A tryptophan in a loop marks one end of the binding site on this target, a bacterial transcriptional regulator. It borders a hydrophobic pocket, and a helix rich in leucine and methionine offers a second surface. The binder is a nanobody, numbered sequentially along its chain rather than by an antibody scheme. All structures here are modelled, and every effect on binding is a computed judgement of the interface, not a measurement.

Target sequence: MGDFEVTRRTTIAADPARIHGFIDNFRQWRLWSPWEDADPQLARTYTGPESGLGARYTWRGNRKAGAGAMEIKADAEREIGIELVFEKPFKATNFVTFTLTPTAGGTEVTWRMTGTHSGLMGMLGKVFPIDNLIGKDFDKGLARLKTIAESA

Starting nanobody: QVQLVESGGGSVQAGGSLRLSCAASGRTSSINPMAWFRQAPGKERENVAVINVKTGRTYYAESVKGRFTISRDNAKNTVYLQMNSLKPEDTAVYYCAAFRVTIGPLGQPIVDDYWGQGTQVTVSS

Co-folded model of the target and the binder:
């Protein structure tokens, strides 16, 4: 069993409430998430509340984008918890937390994901830096989030 | 595409040694890691050893640790499995595997895998 944790942070010159709005509404993820790079023909389905606890997003795309679902399981002023389920190419259930910590110049946003690498992924992770590659993807998303949250 | 060709299998008495080779050809530049798997009759295919072909880091199944060594010759695009102190329980078809690992959005791993045809190893007591 290969439990893993990937954590990345950035500081955004915006109030926590503004940043929170880009994360707790999955329709807003199109503005900052790397999804737009993976499959321009991505099928998206949104169910439940538009934002916050219980909001749910399901996607299905090409080989690169895969298929899966996200659901907000916790929604507080400075913390958003998401269950992330991948169906393709490999099945996995991961837990994602965004933490919004006020700072003198804005907000420190922490993107944390935990899960278990098993089967093929667990074996590959013994010698290949899968977690570092995931972290680079997180850095890209946080940079985009910073850009839009600091705009107008 | 990547093609993998195993060689070096055969029959040996318990306590003996064999060296398997896996030659990779095609689009090999982005391949990492490479591995050996085996499948005994009536059993699931299992990982035996894996190597990061760029750093040389390795990992072994407990059942072969200390007896088997995975290695790579970068100039030949070839991965080896040196099998020492062989036991009847090591009898299986051995498969070479190669992987291309990329990370998609939200940290979603994408793995392309390539497999050889397998080579029989038979260890008699």
């Amino acid at each position: 069993m290969g439990d893993f944790e990937v954590t990345r942070r950035t500081t955004i010159a915006a109030d926590p409430a503004r940043i929170h709005g880009f994360i707790d509404n999955f329709r807003q993820w199109r503005l900052w998430s790397p999804w737009e790079d993976a499959d321009p023909q991505l099928a998206r389905t949104y169910t439940g509340p538009e934002s916050g606890l219980g909001a749910r997003y399901t996607w299905r795309g090409n080989r690169k984008a895969g298929a899966g679902a996200m659901e907000i399981k916790a929604d507080a002023e400075r913390e958003i918890g998401i269950e992330l389920v991948f169906e393709k190419p490999f099945k996995a259930t991961n837990f994602v937390t965004f933490t919004l910590t006020p700072t003198a110049g804005g907000t420190e946003v922490t993107w944390r994901m935990t899960g278990t690498h098993s089967g093929l992924m667990g074996m590959l992770g013994k010698v290949f830096p899968i977690d570092n590659l995931i972290g680079k993807d997180f850095d890209k998303g946080l940079a985009r989030l910073k850009t839009i949250a600091e705009s107008a | 595409q990547v093609q993998l060709v195993e060689s070096g299998g055969g029959s040996v008495q318990a306590g003996g040694s064999l060296r398997l080779s896996c030659a990779a050809s095609g689009r090999t530049s982005s391949i990492n890691p490479m591995a050996w798997f085996r499948q005994a009759p009536g059993k699931e295919r299992e990982n035996v050893a894996v190597i990061n072909v760029k750093t040389g880091r390795t990992y072994y199944a407990e059942s072969v640790k200390g007896r088997f060594t995975i290695s790579r010759d970068n100039a030949k695009n070839t991965v080896y499995l040196q099998m020492n102190s062989l036991k009847p329980e090591d009898t299986a078809v051995y498969y070479c595997a190669a992987f291309r690992v990329t990370i998609g959005p939200l940290g979603q791993p994408i793995v392309d895998d390539y497999w050889g045809q397998g080579t029989q190893v038979t260890v008699s007591s």

Each trial makes its replacements in the template, the best design so far.

Trial 1. Binder N52, in CDR2, hydrogen-bonds to the backbone of target V127, while G104, in CDR3, only grazes target K64 and D137. What is the predicted binding consequence of N52R/G104K?

Result: None. R52 trades the hydrogen bond for contact with target F128 and P129, and K104 bonds to the backbone of target R63. Gains and losses may cancel, and the template stays.

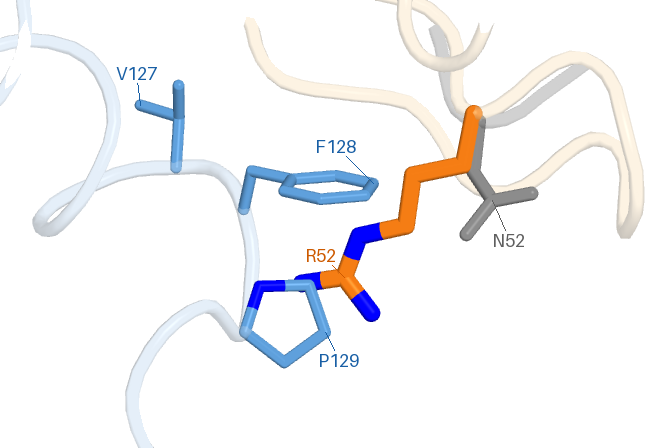
N52R near target V127, F128 and P129, with the old side chain gray, the new one orange and target residues blue. Dashes in these pictures mark polar contacts in a single prediction; the text counts only contacts that most of the models share.

Trial 2. In the binder's CDR3, F99 rests on target L120, M123 and L124, and G107 brushes target I134 and D137. Would ordering F99L/G107Y be expected to give a better binder?

Result: No, a far worse one. L99 keeps only target L120. Y107 meets target W35, M113, I134 and F138, but binder L106 loses target W29. A shrunken hydrophobic contact, crowding at 107, or both may be responsible.

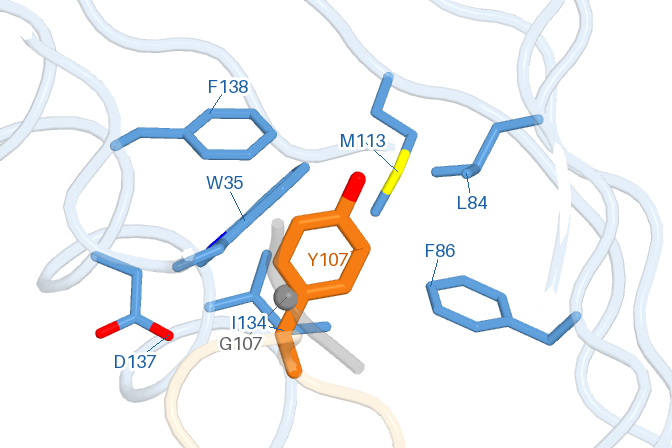
G107Y among target W35, M113, I134 and F138.

Trial 3. Binder N52 bonds to target V127, and I103, in CDR3, lies against target L133 and I134. How does N52Y/I103F affect predicted recognition of the target?

Result: Recognition suffers. Both new rings reach target F128, and F103 exchanges target I134 for I130. The backbone hydrogen bonds from binder positions 52 and 57 vanish, and the added hydrophobic contact apparently does not compensate.

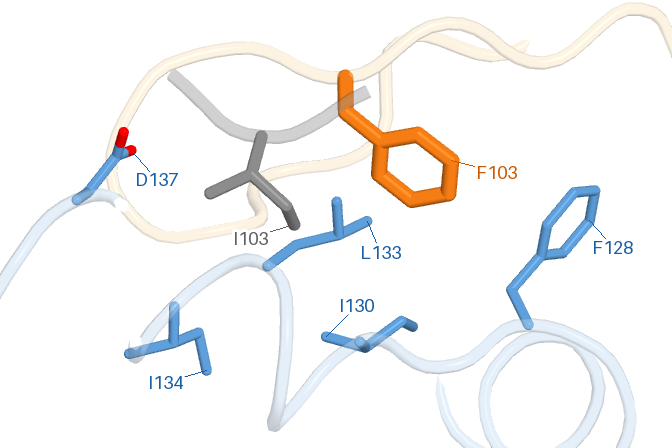
I103F beside target F128, I130, L133 and I134.

Trial 4. Binder L106, in CDR3, sits in the pocket of target W29, W35, M70 and L84. Binder G107 and CDR2's T58 make only glancing contact. Is T58F/L106K/G107H predicted to be better, worse or equivalent?

Result: Worse. K106 forms a salt bridge with target E36, H107 hydrogen-bonds to target W35, and F58 stays peripheral. The new polar links may not repay the cost of bringing a charge into a greasy pocket, though no replacement is tested alone.

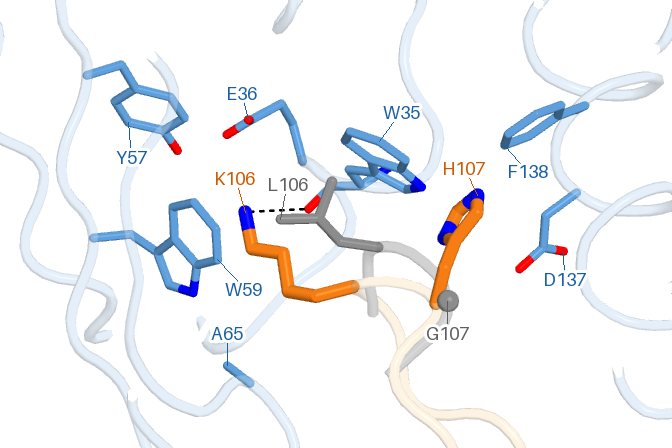
L106K/G107H near target W35, E36, W59, D137 and F138.

Trial 5. Binder F99 covers target L120, M123 and L124, while T58 skims target V127 and G107 skims I134 and D137. Does T58P/F99D/G107E leave predicted binding intact?

Result: No, it is badly impaired. The model cannot place the binder reliably, so there are no contacts to read. A carboxylate facing hydrophobic side chains is a plausible cause, as are a glutamate near target D137 and a proline distorting CDR2.

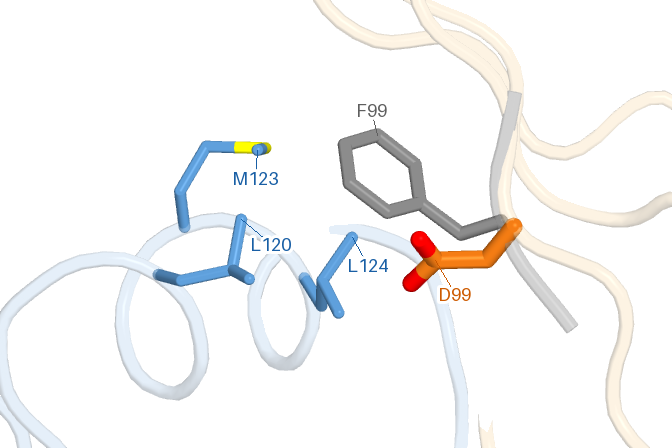
F99D, overlaid on the template's pose, with target L120, M123 and L124.

Trial 6. Binder I103 touches target L133 and I134, and L106 occupies the pocket beside target W35. What verdict describes the predicted effect of I103Y/L106Y?

Result: Decline. Y103 adds target I130, and Y106 spreads across the pocket, hydrogen-bonding to target E36 and Y57. These richer contacts do not explain the outcome, although two large rings may strain the loop.

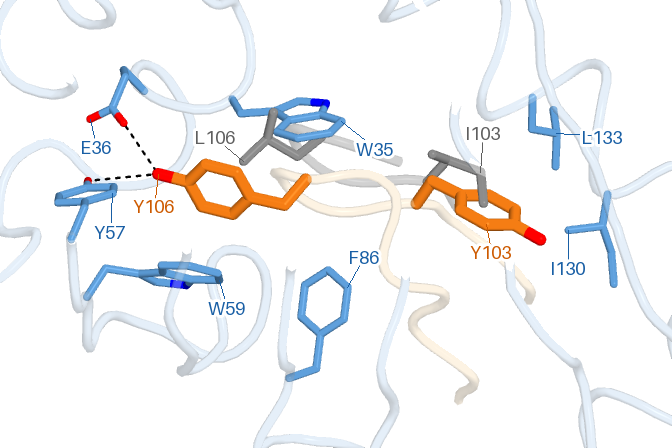
I103Y/L106Y with target W35, E36, Y57, W59, I130 and L133.

Trial 7. In the binder's CDR1, N32 touches target F128, and P33 nestles against L124, V127 and F128. Binder I103 meets target L133 and I134. Should N32V/P33R/I103Y, if ordered, be expected to bind better?

Result: No, far worse, with no dependable binding geometry. I103Y also appears in the milder decline of trial 6, so suspicion falls on CDR1, where a long, charged arginine replaces a compact proline at a hydrophobic patch.

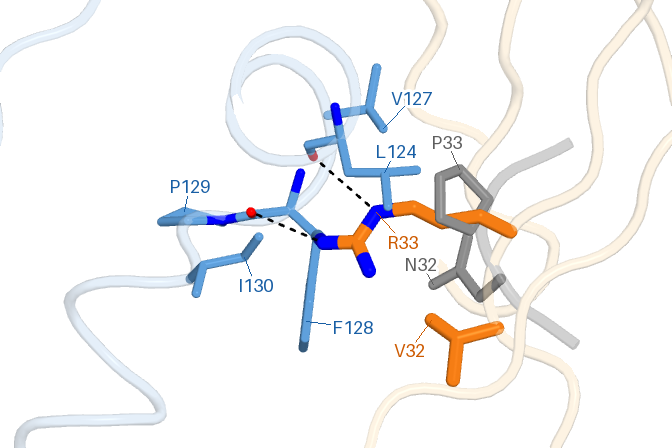
N32V/P33R near target L124, V127 and F128.

Trial 8. Binder I51, in CDR2, hardly reaches target V127, whereas F99 spans target L120, M123 and L124. What does I51F/F99L do to modelled recognition?

Result: Recognition suffers. F51 makes no consistent contact, and L99 retains only target L124. As in trial 2, leucine seems too small to span the patch, although F51 could also disturb CDR2.

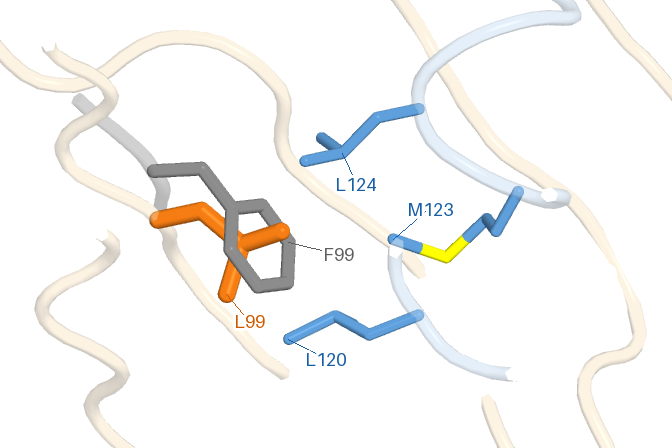
F99L facing target L120, M123 and L124.

Trial 9. Late in the binder's CDR3, V111 contacts target F90, M121 and L124, and D112 forms a salt bridge with target R63. Evaluate V111M/D112Y: is the predicted binder better, worse or equivalent?

Result: Equivalent. M111 exchanges target F90 for L120, and Y112 leans against target R63. The salt bridge appears dispensable in this pairing. The starting design remains the template.

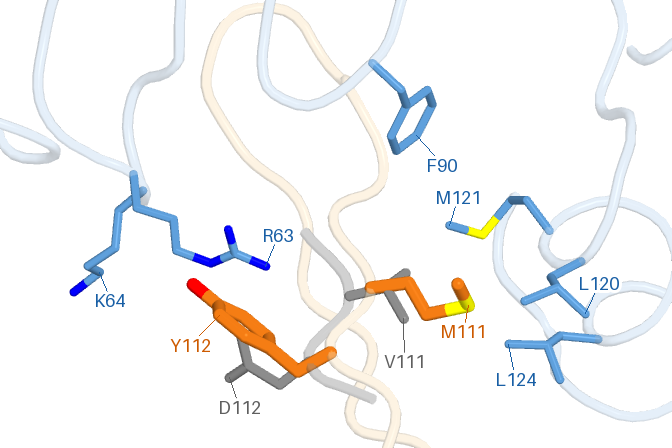
V111M/D112Y with target R63, F90, L120, M121 and L124.

Trial 10. Binder F99 lies across target L120, M123 and L124, and I103 against target L133 and I134. Is binding expected to survive F99Y/I103R?

Result: Yes, and it improves. Y99 keeps all of phenylalanine's partners, while R103 forms a salt bridge with target D137, despite the like charge of target K140 nearby. That bridge may supply the gain, but the replacements are not separated. Both enter the template, in which binder L106 shifts toward target F138.

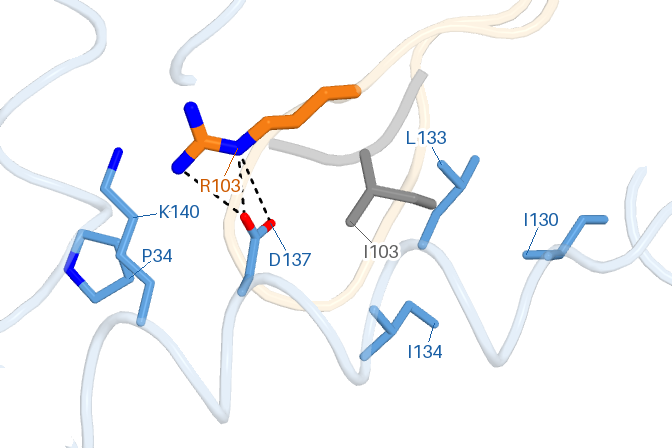
I103R near target L133, I134, D137 and K140.

Trial 11. Binder R57, in CDR2, hydrogen-bonds to the backbone of target K126 and touches V127. Binder P109, in CDR3, contacts target F90, M121 and I130. What is predicted for R57I/P109F?

Result: Decline, and a large one. I57 keeps target V127 but cannot make the hydrogen bond. F109 reaches target L133 and I134, and the binder shifts position. Swapping a rigid proline for a bulky ring may reshape CDR3.

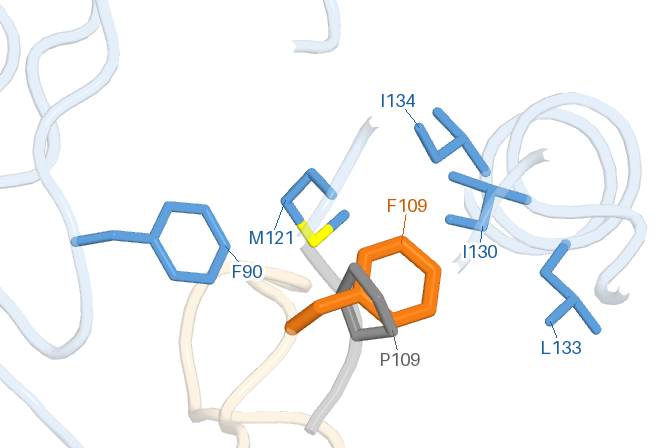
P109F among target F90, M121, I130, L133 and I134.

Trial 12. Binder V50, in CDR2, rests on target M123 and V127, and G107 now grazes target F86, N94, M113 and I134. Would V50P/G107V be predicted to give a better binder?

Result: No, a worse one. P50 keeps valine's partners, while V107 presses against target W35, F86, M113, I134 and F138, and its neighbours rearrange. The loop may need glycine's small size or flexibility, though proline could also unsettle CDR2.

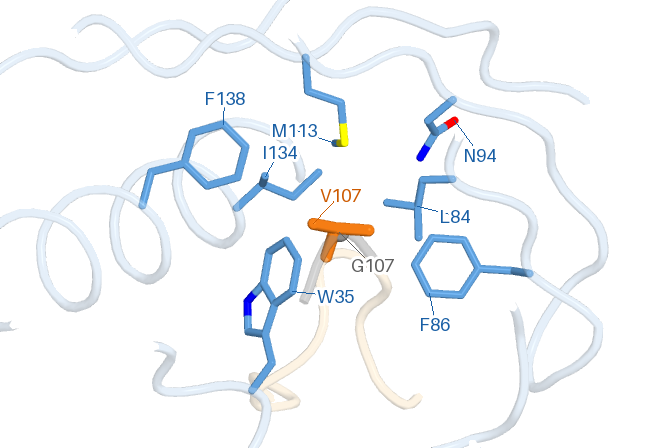
G107V among target W35, F86, M113, I134 and F138.

Trial 13. Binder I51 is marginally in touch with target V127, and Y99 covers target L120, M123 and L124. How is recognition expected to respond to I51L/Y99D?

Result: Recognition suffers severely, and no trustworthy complex emerges. I51L is conservative, so the likelier cause is the aspartate, shared with trial 5, which removes a ring and puts a charge against a hydrophobic surface.

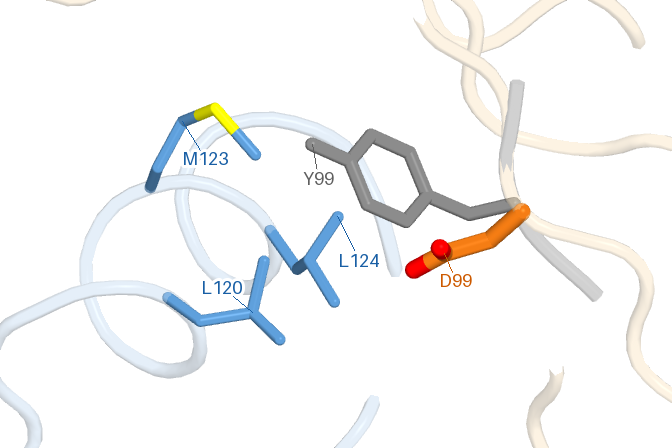
Y99D, overlaid on the template's pose, with target L120, M123 and L124.

Trial 14. In the binder's CDR2, T58 skims target V127 and Y59 touches target K126. Binder L106 now contacts target W35, W111, D137 and F138. Is T58V/Y59R/L106I computed to be better, worse or equivalent?

Result: Better. V58 stays peripheral, R59 adds target V127, and I106 exchanges target D137 for P34. Broader CDR2 contact or a better aliphatic fit could be responsible. All three carry forward into the template.

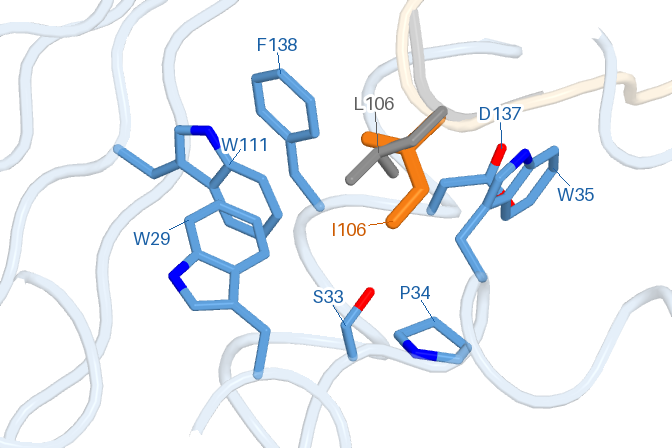
L106I beside target P34, W35, W111 and F138.

Trial 15. In the binder's CDR3, P105 touches target W35, A65, F86 and P89, and I106 touches target P34, W35, W111 and F138. Does P105Y/I106L leave modelled binding intact?

Result: Yes, and it improves it. Y105 lies among target W35, A38, L42, W59 and A65 and hydrogen-bonds to target Y57. The restored L106 settles against target M70, L84 and F86, and the backbone of binder G104 bonds to target W35. The pair probably fills the pocket more completely, and both replacements are kept.

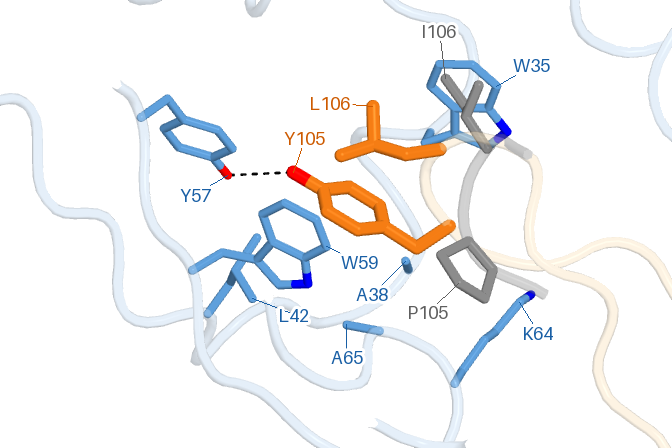
P105Y/I106L with target W35, A38, L42, Y57 and W59.

This design, carrying T58V/Y59R/F99Y/I103R/P105Y, is the best overall. It is predicted to bind far better than the start, with a confidently modelled interface.

Final nanobody: QVQLVESGGGSVQAGGSLRLSCAASGRTSSINPMAWFRQAPGKERENVAVINVKTGRVRYAESVKGRFTISRDNAKNTVYLQMNSLKPEDTAVYYCAAYRVTRGYLGQPIVDDYWGQGTQVTVSS

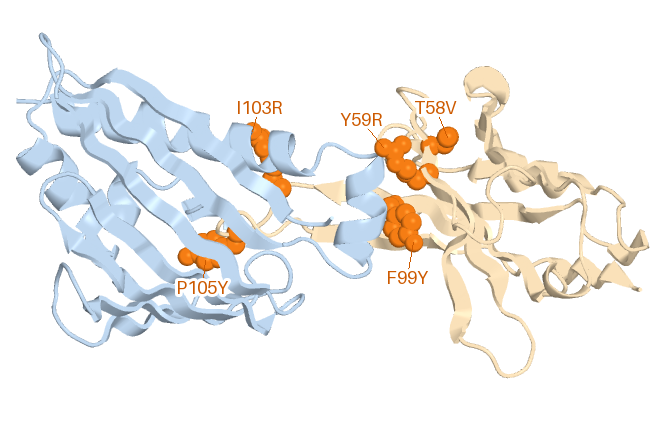
The final complex, with the target pale blue, the binder pale orange and side chains that differ from the start as orange spheres.

The predictions favor a binder that covers two hydrophobic regions, although replacements always come in groups, so each preference is an inference. At the pocket around target W35, they favor tyrosine at binder 105, leucine or isoleucine at 106 and glycine at 107, with arginine at 103 pairing with target D137. Along target L120 to F128, they favor an aromatic ring at binder 99 and compact, nonpolar P33 and V50. Binder N52 and R57 supply hydrogen bonds to the target backbone, and R59 lies alongside. Binder positions 111 and 112 appear more tolerant.

The predictions disfavor variants with aspartate or leucine at binder 99, arginine at 33, aromatic rings at 103 or 109, lysine or tyrosine at 106, or any of the side chains tried at 107. Extra contacts alone are a poor guide: the favored designs match nonpolar side chains to the available space and keep charges near the edges.